# Reshaping a minibinder against a glutathione peroxidase

The surface covered by this binder was a patchwork of loops beside a short stretch of helix, where an exposed phenylalanine and tryptophan lay among lysines and small polar residues. It belonged to a glutathione peroxidase from the fungal family Gigasporaceae.

Target sequence: MSAEHFHAQKVKDITGQEYKLDQLKGKFVLVVNVASKCGFTKQYTGLEKLYQDYNNNGQDFVILGFPCNQFGSQEPDTEENIQKFCKNTYNVSFPLFSKIEVNGSNADPLYSKVLNTFPDPKKDNPIKWNFTKFLIDREGNIIKRYEPNETPESIEGDISKLVKGETLSQ

Starting 64-residue minibinder: LTRLQRLELRYAALVREFVRYMDRGSRGENAREMLRRMDETDRQMQVVMKQEERTEAEIAAAAQ

In silico complex, binder last:
Amino acid sequence: MSAEHFHAQKVKDITGQEYKLDQLKGKFVLVVNVASKCGFTKQYTGLEKLYQDYNNNGQDFVILGFPCNQFGSQEPDTEENIQKFCKNTYNVSFPLFSKIEVNGSNADPLYSKVLNTFPDPKKDNPIKWNFTKFLIDREGNIIKRYEPNETPESIEGDISKLVKGETLSQ
Amino acid sequence: LTRLQRLELRYAALVREFVRYMDRGSRGENAREMLRRMDETDRQMQVVMKQEERTEAEIAAAAQ
């Protein structure tokens, strides 16, 4: 498996522990860069509902939330406080990760080597704002990128089709 | 629509326009102005949300 493949990546969860993405083989995954002080922060409610509706006891679908302070400086707090905020305010139960950069020379390899090369591996496609989303299939292939305005509710139809074994049009 | 809902729609429209602008490779003063309008709208939303939280807390306290 290529070092640039989604499942070949490893990241740190919000408590600082190593999290290897190869444990996600066989599941659909939604990867989201998030922020606690953004006008889109209310999307956490829709993300949690989407996670609960499709997770199926961890077998079908997982959301990975990556706090990032690069857009409007809207995630300035410590990981501990981010975790408390997400749990207390939005009842987030999907995995959250340590704060990373997603663009630039210090970007986490998950973004710089994998996500930001979608859809054209020869052309960098940087993240443009908070709550940009990537849908990953059961084999670790990136299926789709959703810009910030594409809400969890608007994405639900795609997830429903995929877990039933259907393919997405375009 | 509530005031918060109107601000949410305005914010979404501003972000959509900013993403389209950045996709075209455009930069400069227009991008900075879009960011300033997004920031101002976000600040207004935070004010309204804090006001709603305070009001709810006051109502809950009065009911005790």
């Amino acid at each position: 498996m290529s070092a640039e493949h989604f499942h070949a990546q490893k990241v740190k969860d919000i408590t600082g522990q190593e999290y290897k993405l190869d444990q996600l083989k066989g599941k659909f995954v939604l990867v989201v860069n998030v922020a606690s002080k953004c006008g889109f922060t209310k999307q956490y409610t829709g993300l949690e509902k989407l996670y609960q509706d499709y997770n199926n006891n961890g077998q079908d679908f997982v959301i990975l939330g990556f706090p990032c302070n690069q857009f409007g400086s809207q995630e300035p707090d410590t990981e501990e406080n981010i975790q408390k905020f997400c749990k207390n305010t939005y009842n987030v139960s999907f995995p959250l990760f340590s704060k990373i950069e997603v663009n630039g020379s210090n970007a986490d390899p998950l973004y710089s080597k994998v996500l930001n090369t979608f859809p054209d591996p020869k052309k960098d496609n940087p993240i443009k704002w908070n709550f940009t989303k990537f849908l990953i299939d059961r084999e670790g292939n990136i299926i789709k990128r959703y810009e910030p305005n594409e809400t969890p509710e608007s994405i639900e139809g795609d997830i429903s089709k995929l877990v039933k074994g259907e393919t997405l049009s375009q | 629509l509530t005031r918060l809902q109107r601000l949410e729609l305005r914010y979404a429209a501003l972000v959509r326009e900013f993403v389209r602008y950045m996709d075209r490779g455009s930069r400069g003063e227009n991008a900075r102005e879009m960011l300033r309008r997004m920031d101002e709208t976000d600040r207004q939303m935070q004010v309204v949300m804090k006001q709603e939280e305070r009001t709810e807390a006051e109502i809950a306290a009065a009911a005790q």

All structures and binding effects here were inferred by computation, not observed.

Two binder helices met this surface. Helix 1 ran across the target's F40, W129 and P148, while helix 2 lay against W129, C38 and G39. Each trial made substitutions in the parent, the best binder up to that point.

## Trial 1: Y11→Q, A13→G, M45→F

On helix 1, Y11 rested against the target's C38, G39 and F40 and hydrogen-bonded to W129, while A13 grazed target N149. M45, on helix 2, touched target G39. Together the substitutions were predicted to destabilize the complex greatly, and no reliable pose emerged. Losing the tyrosine ring was a plausible cause, though glycine also tends to loosen helices.

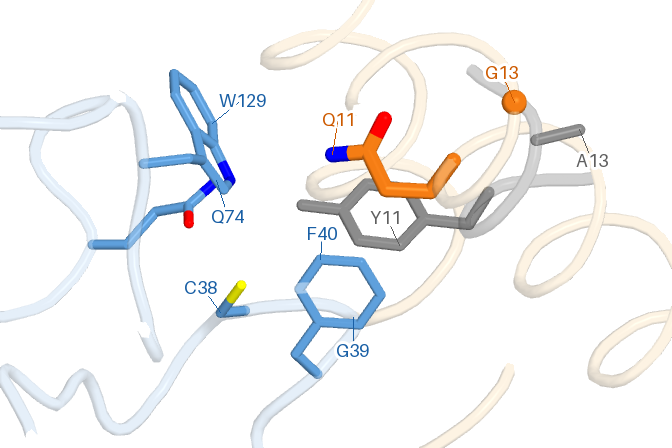
Y11→Q and A13→G, with old side chains gray, new ones orange, and target residues including F40 and W129 blue. Dashes in these pictures mark polar contacts in a single prediction; a bond that most other predictions lack is treated as absent in the text.

## Trial 2: Q46→V

Q46, on helix 2, only brushed the target's K37 and C38. Valine was computed to be strongly unfavorable. It made no lasting contact, and so small a loss hardly explained the result; valine's poor fit in helices may have contributed.

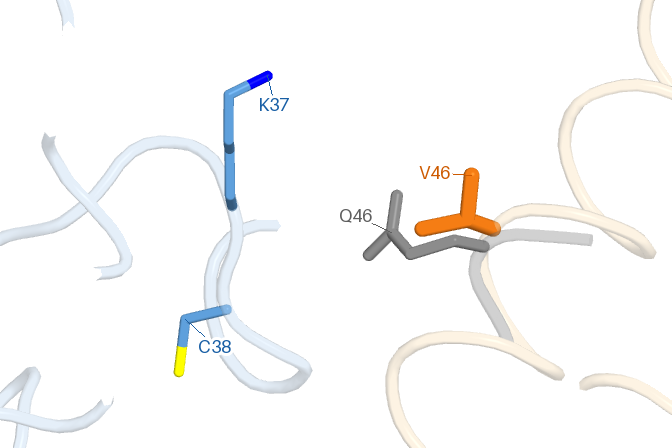
Q46→V beside target K37 and C38.

## Trial 3: R32→E, Q46→V, K50→L

The same valine came with changes at R32 and K50, helix 2 residues without stable target contacts. This variant came out far behind in the prediction. None of the new side chains engaged the target, and binder A12 lost its backbone hydrogen bond to target N149. Valine alone may have accounted for the setback.

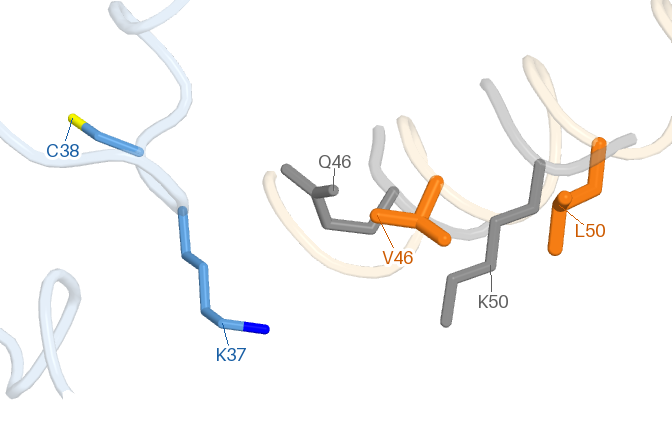
Q46→V and K50→L, with target K37 and C38.

## Trial 4: D23→R, M38→V, D42→E

Binder D23, on helix 1, formed a salt bridge with target K128. On helix 2, M38 leaned on target W129, and D42 hydrogen-bonded to the target's Q74 and G39 backbone. The combination was computed to be highly unfavorable, leaving the binder's placement uncertain. Arginine may have repelled the lysine, valine fallen short of the tryptophan, or the longer glutamate overshot its partners.

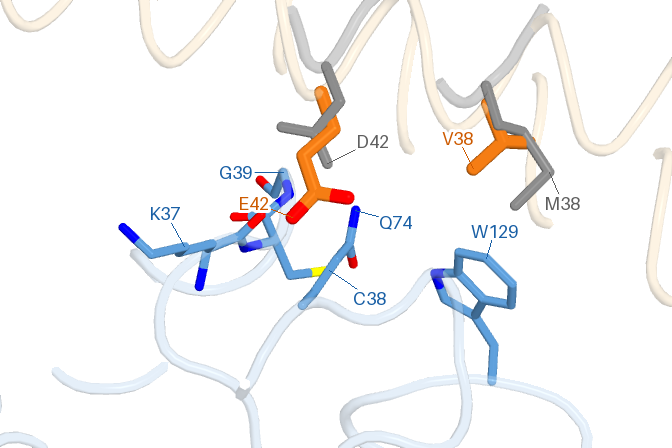
D42→E and M38→V laid onto the parent's pose, near target G39, Q74 and W129.

## Trial 5: Y11→T, L35→M, M45→H

Binder Y11 and M45 both touched target G39, and helix 2's L35 lay against target W129. The prediction put this trio far behind the parent, with no dependable pose. Threonine probably could not fill the tyrosine's space, although its effect was not isolated.

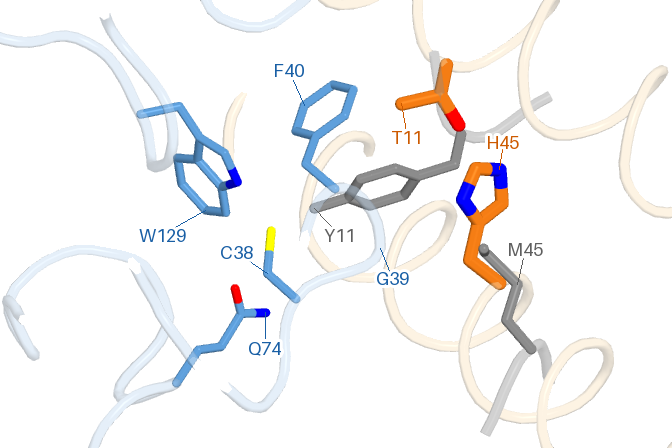
Y11→T and M45→H near target G39, F40 and W129.

## Trial 6: A12→W

A12, on helix 1, sat against target F40, with a backbone hydrogen bond to target N149. Tryptophan was predicted to destabilize the complex severely. The binder could no longer be placed with confidence, suggesting that the bulky ring had no room.

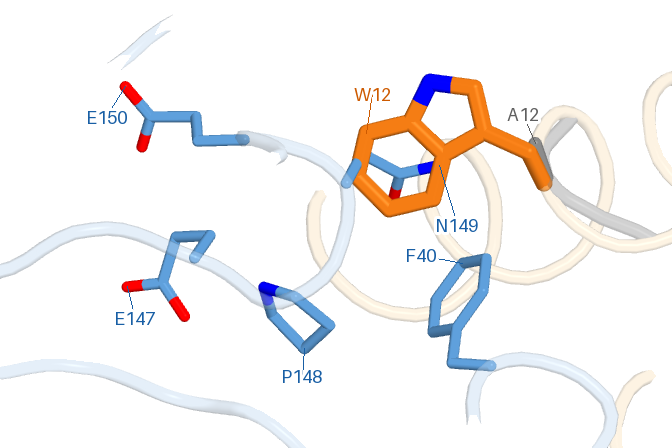
A12→W laid onto the parent's pose, among target F40, P148 and N149.

## Trial 7: L35→Y

The binder's L35 made a nonpolar contact with target W129. Tyrosine came out behind in the prediction. It kept that contact, reached target G72 and hydrogen-bonded to its backbone. The added contacts did not explain the decline, though burying a hydroxyl can cost more than its bond repays.

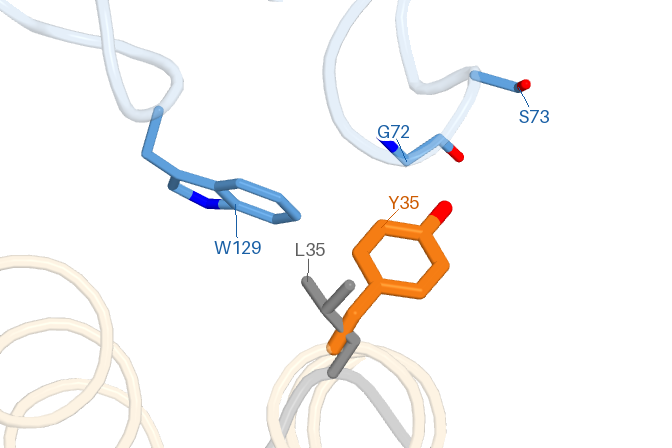
L35→Y beside target G72, S73 and W129.

## Trial 8: E8→D, Y11→R, Q46→A

Helix 1's E8 formed a salt bridge with target K42, Y11 covered the target's C38 to F40, and Q46 skimmed target K37 and C38. Replacing all three was computed to be very unfavorable, and no trustworthy pose remained. Aspartate may have been too short for the bridge, and arginine's charge ill suited to a largely nonpolar spot.

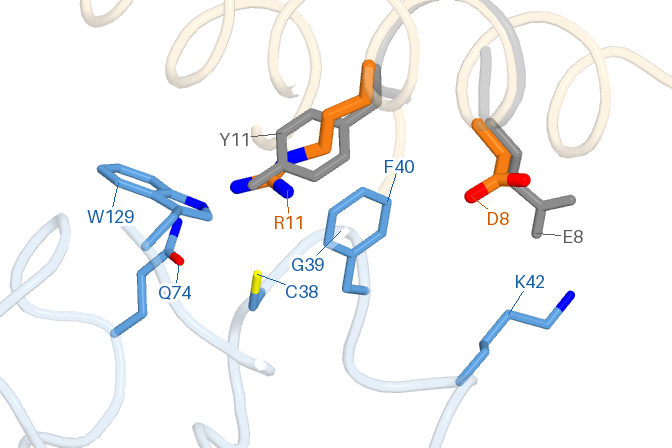
Y11→R and E8→D laid onto the parent's pose, near target F40, K42 and W129.

## Trial 9: L35→M

Binder L35, resting on target W129, became the more flexible methionine. The substitution was predicted to destabilize the complex. Methionine held no steady contact, so it perhaps left a greasy side chain exposed for little return.

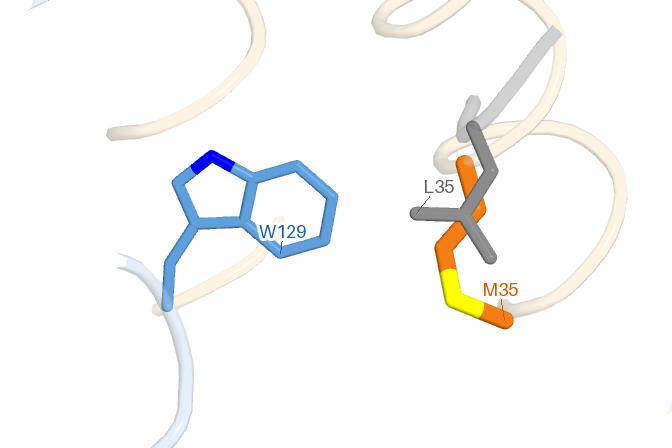
L35→M with target W129.

## Trial 10: A12→Q

Glutamine replaced the binder's small A12, next to target F40 and N149. It was computed to be unfavorable, though less so than tryptophan. Both the F40 contact and the backbone hydrogen bond survived, so the cost may have been crowding that grew with side-chain size.

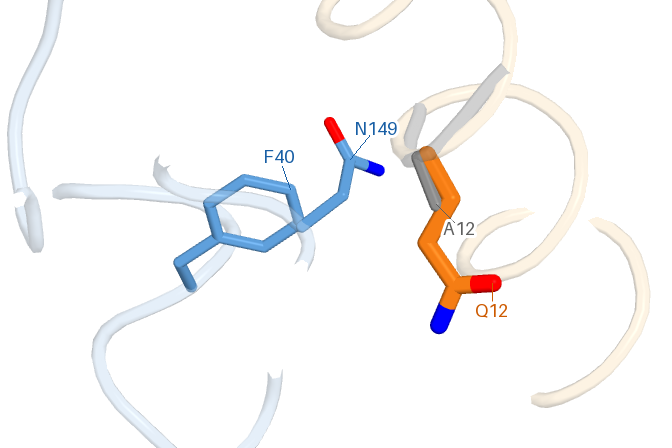
A12→Q beside target F40 and N149.

## Trial 11: E8→D, Y11→N, A13→G

These helix 1 positions met the target at K42, the patch around F40, and the edge of N149, respectively. The variant fell far behind in the prediction and had no well-defined pose. All three side chains shrank, which probably sacrificed reach and packing together.

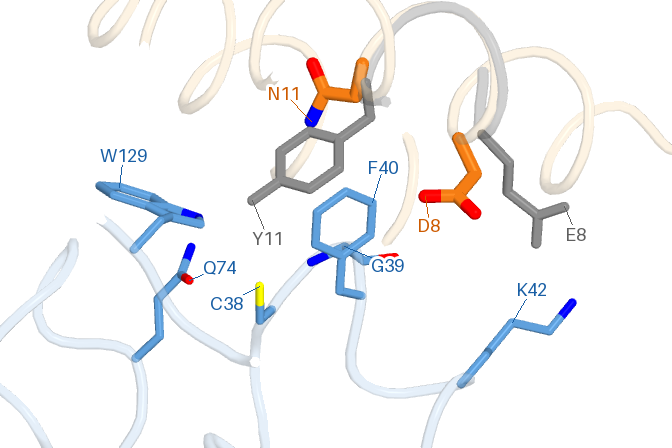
E8→D and Y11→N laid onto the parent's pose, near target F40, K42 and W129.

## Trial 12: D23→N, R37→L, Q44→K

The parent was still the starting design. Its D23 paired with target K128 but also lay near the negative target E147, while R37 and Q44 on helix 2 had no stable target partners. This set was predicted to stabilize the complex and became the new parent. Binder N23 hydrogen-bonded to K128, plausibly keeping a link while avoiding repulsion from E147. The other two substitutions may also have contributed.

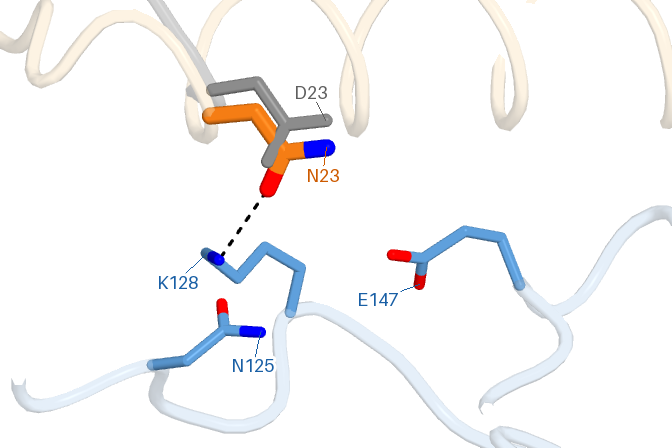
D23→N among target N125, K128 and E147.

## Trial 13: V19→E

In the starting design, helix 1's V19 had nestled against the target's K128, E147 and P148. Glutamate was computed to be strongly unfavorable, with no credible pose. A carboxylate there probably gave up nonpolar packing and repelled E147.

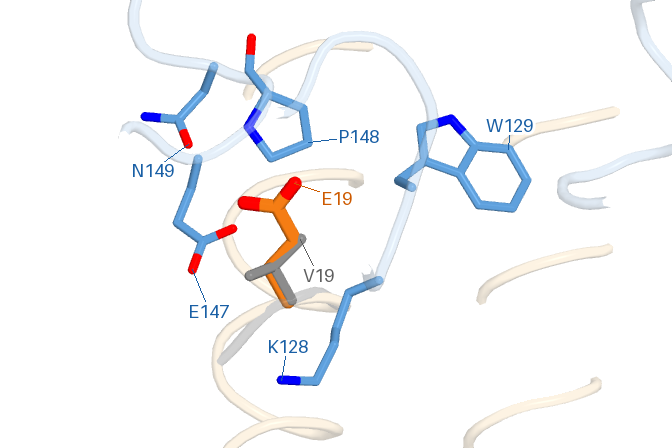
V19→E laid onto the parent's pose, near target K128, E147 and P148.

## Trial 14: Q46→V

In this parent, Q46 had no persistent contact with the target. Valine came out behind in the prediction. It made no contact either, which hinted at an effect on the helix itself.

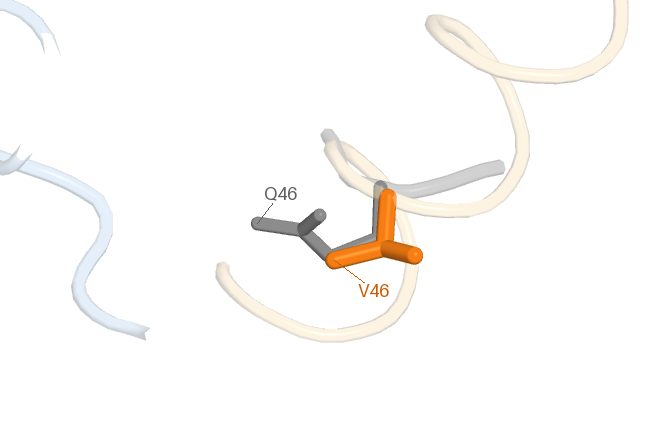
Q46→V, with no target residue close enough to draw.

## Trial 15: L35→K

Lysine replaced the binder's L35, which still lay on target W129. The substitution was predicted to stabilize the complex greatly and was carried forward into the parent.

K35 had no steady target contact, but the binder shifted. Its Y11 stopped packing against the target's C38, G39 and F40, instead hydrogen-bonding to the G39 backbone and leaning on target K42. Binder F18 gained contact with target F40. Lysine's preference for water may have encouraged a better seating. Simply releasing W129 seemed insufficient, since methionine had done that too.

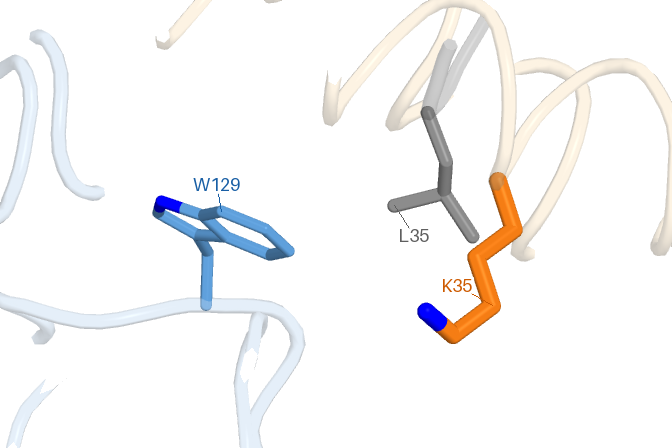
L35→K with target W129.

## Trial 16: Y11→H, S26→E, M49→I

In the shifted parent, Y11 engaged target G39 and K42, helix 1's S26 touched target K128, and helix 2's M49 lay across target G39, T41 and K42. These substitutions were computed to be highly unfavorable. The pose moved again: H11 settled on target G39 and F40, E26 and I49 held no contacts, and binder F18 left target F40 and W129. New packing by binder A12 and V15 apparently could not compensate.

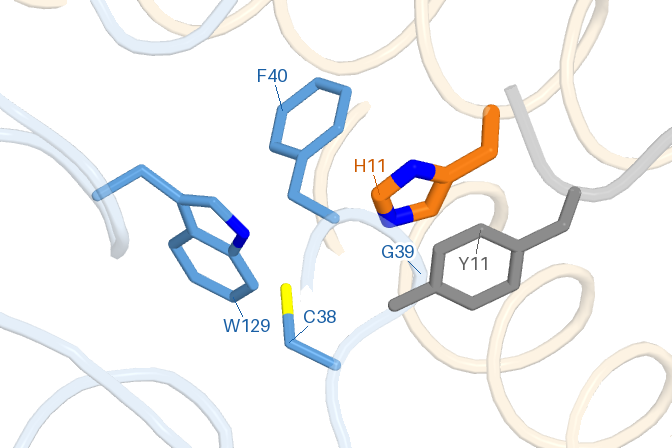
Y11→H near target G39, F40 and W129, with the parent laid onto the new pose.

## Trial 17: Q46→V

Binder Q46 now hydrogen-bonded to the backbone of target K37 and pressed against target C38. The prediction placed valine far behind. It lost both contacts, binder Y11 returned to earlier partners, and binder F18 left target F40. Valine's side chain cannot hydrogen-bond, so besides any cost to the helix, it probably removed an anchor of the shifted pose.

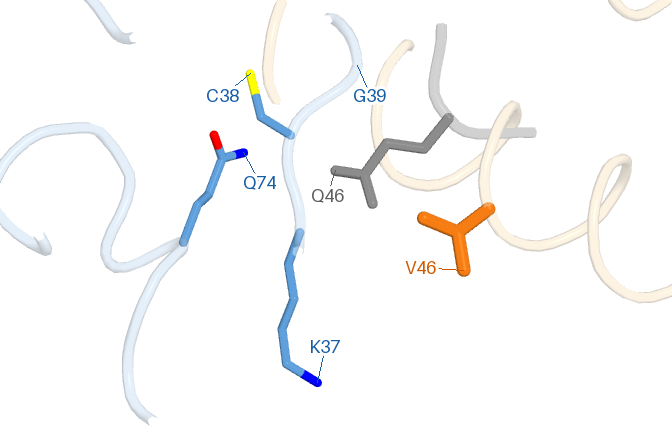
Q46→V near target K37, C38, G39 and Q74.

## Trial 18: D39→V, Q46→V, E53→M

On helix 2, D39 grazed target G72 and W129, Q46 held the target's K37 backbone, and E53 had no regular target partner. The set was predicted to destabilize the complex substantially. V39 only brushed G72, the other two held no contacts, and the pose slipped much as with Q46→V alone, making that substitution the likeliest cause.

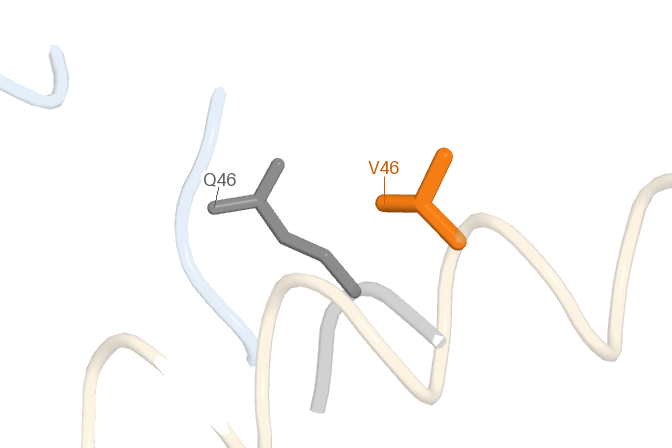
Q46→V with the parent laid onto the new pose and no target residue near enough to draw.

## The final design

The best design came from trial 15, carrying D23→N, L35→K, R37→L and Q44→K. It came out far ahead of the start in the prediction, with a confidently modelled interface.

Final sequence: LTRLQRLELRYAALVREFVRYMNRGSRGENAREMKRLMDETDRKMQVVMKQEERTEAEIAAAAQ

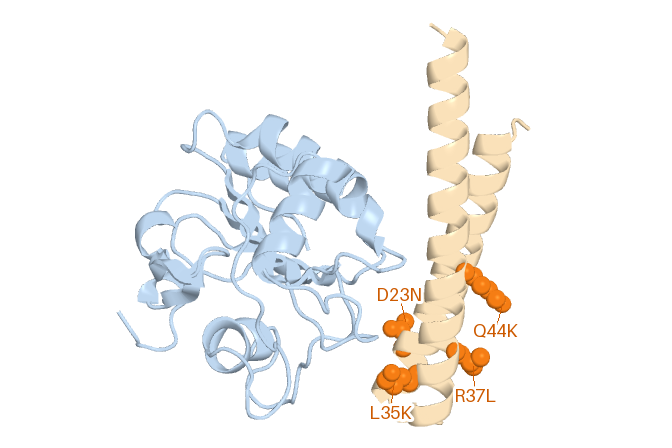
The final complex, with the target pale blue, the binder pale orange, and side chains that differ from the start as orange spheres.

## What this target wants

The predictions favored nonpolar cover for the target's aromatic rings: binder V15, F18 and M45 on F40, and binder F18 and M38 on W129. Polar anchors lay alongside, with binder Y11 and D42 bonding to the target's G39 backbone, D42 also to target Q74, and Q46 to the target's K37 backbone. Binder M49 and E52 met target K42 through packing and a salt bridge. Several of these roles rested on the modelled structure alone.

The predictions also favored lysine over leucine at binder position 35 and, less certainly, a neutral hydrogen-bonding residue at 23. They disfavored valine at 46 in every parent and, in the earlier pose, larger residues at 12, glutamate at 19, and tyrosine or methionine at 35. Every variant that replaced Y11 fell far behind, though always with other substitutions, so keeping that tyrosine looked the safer choice.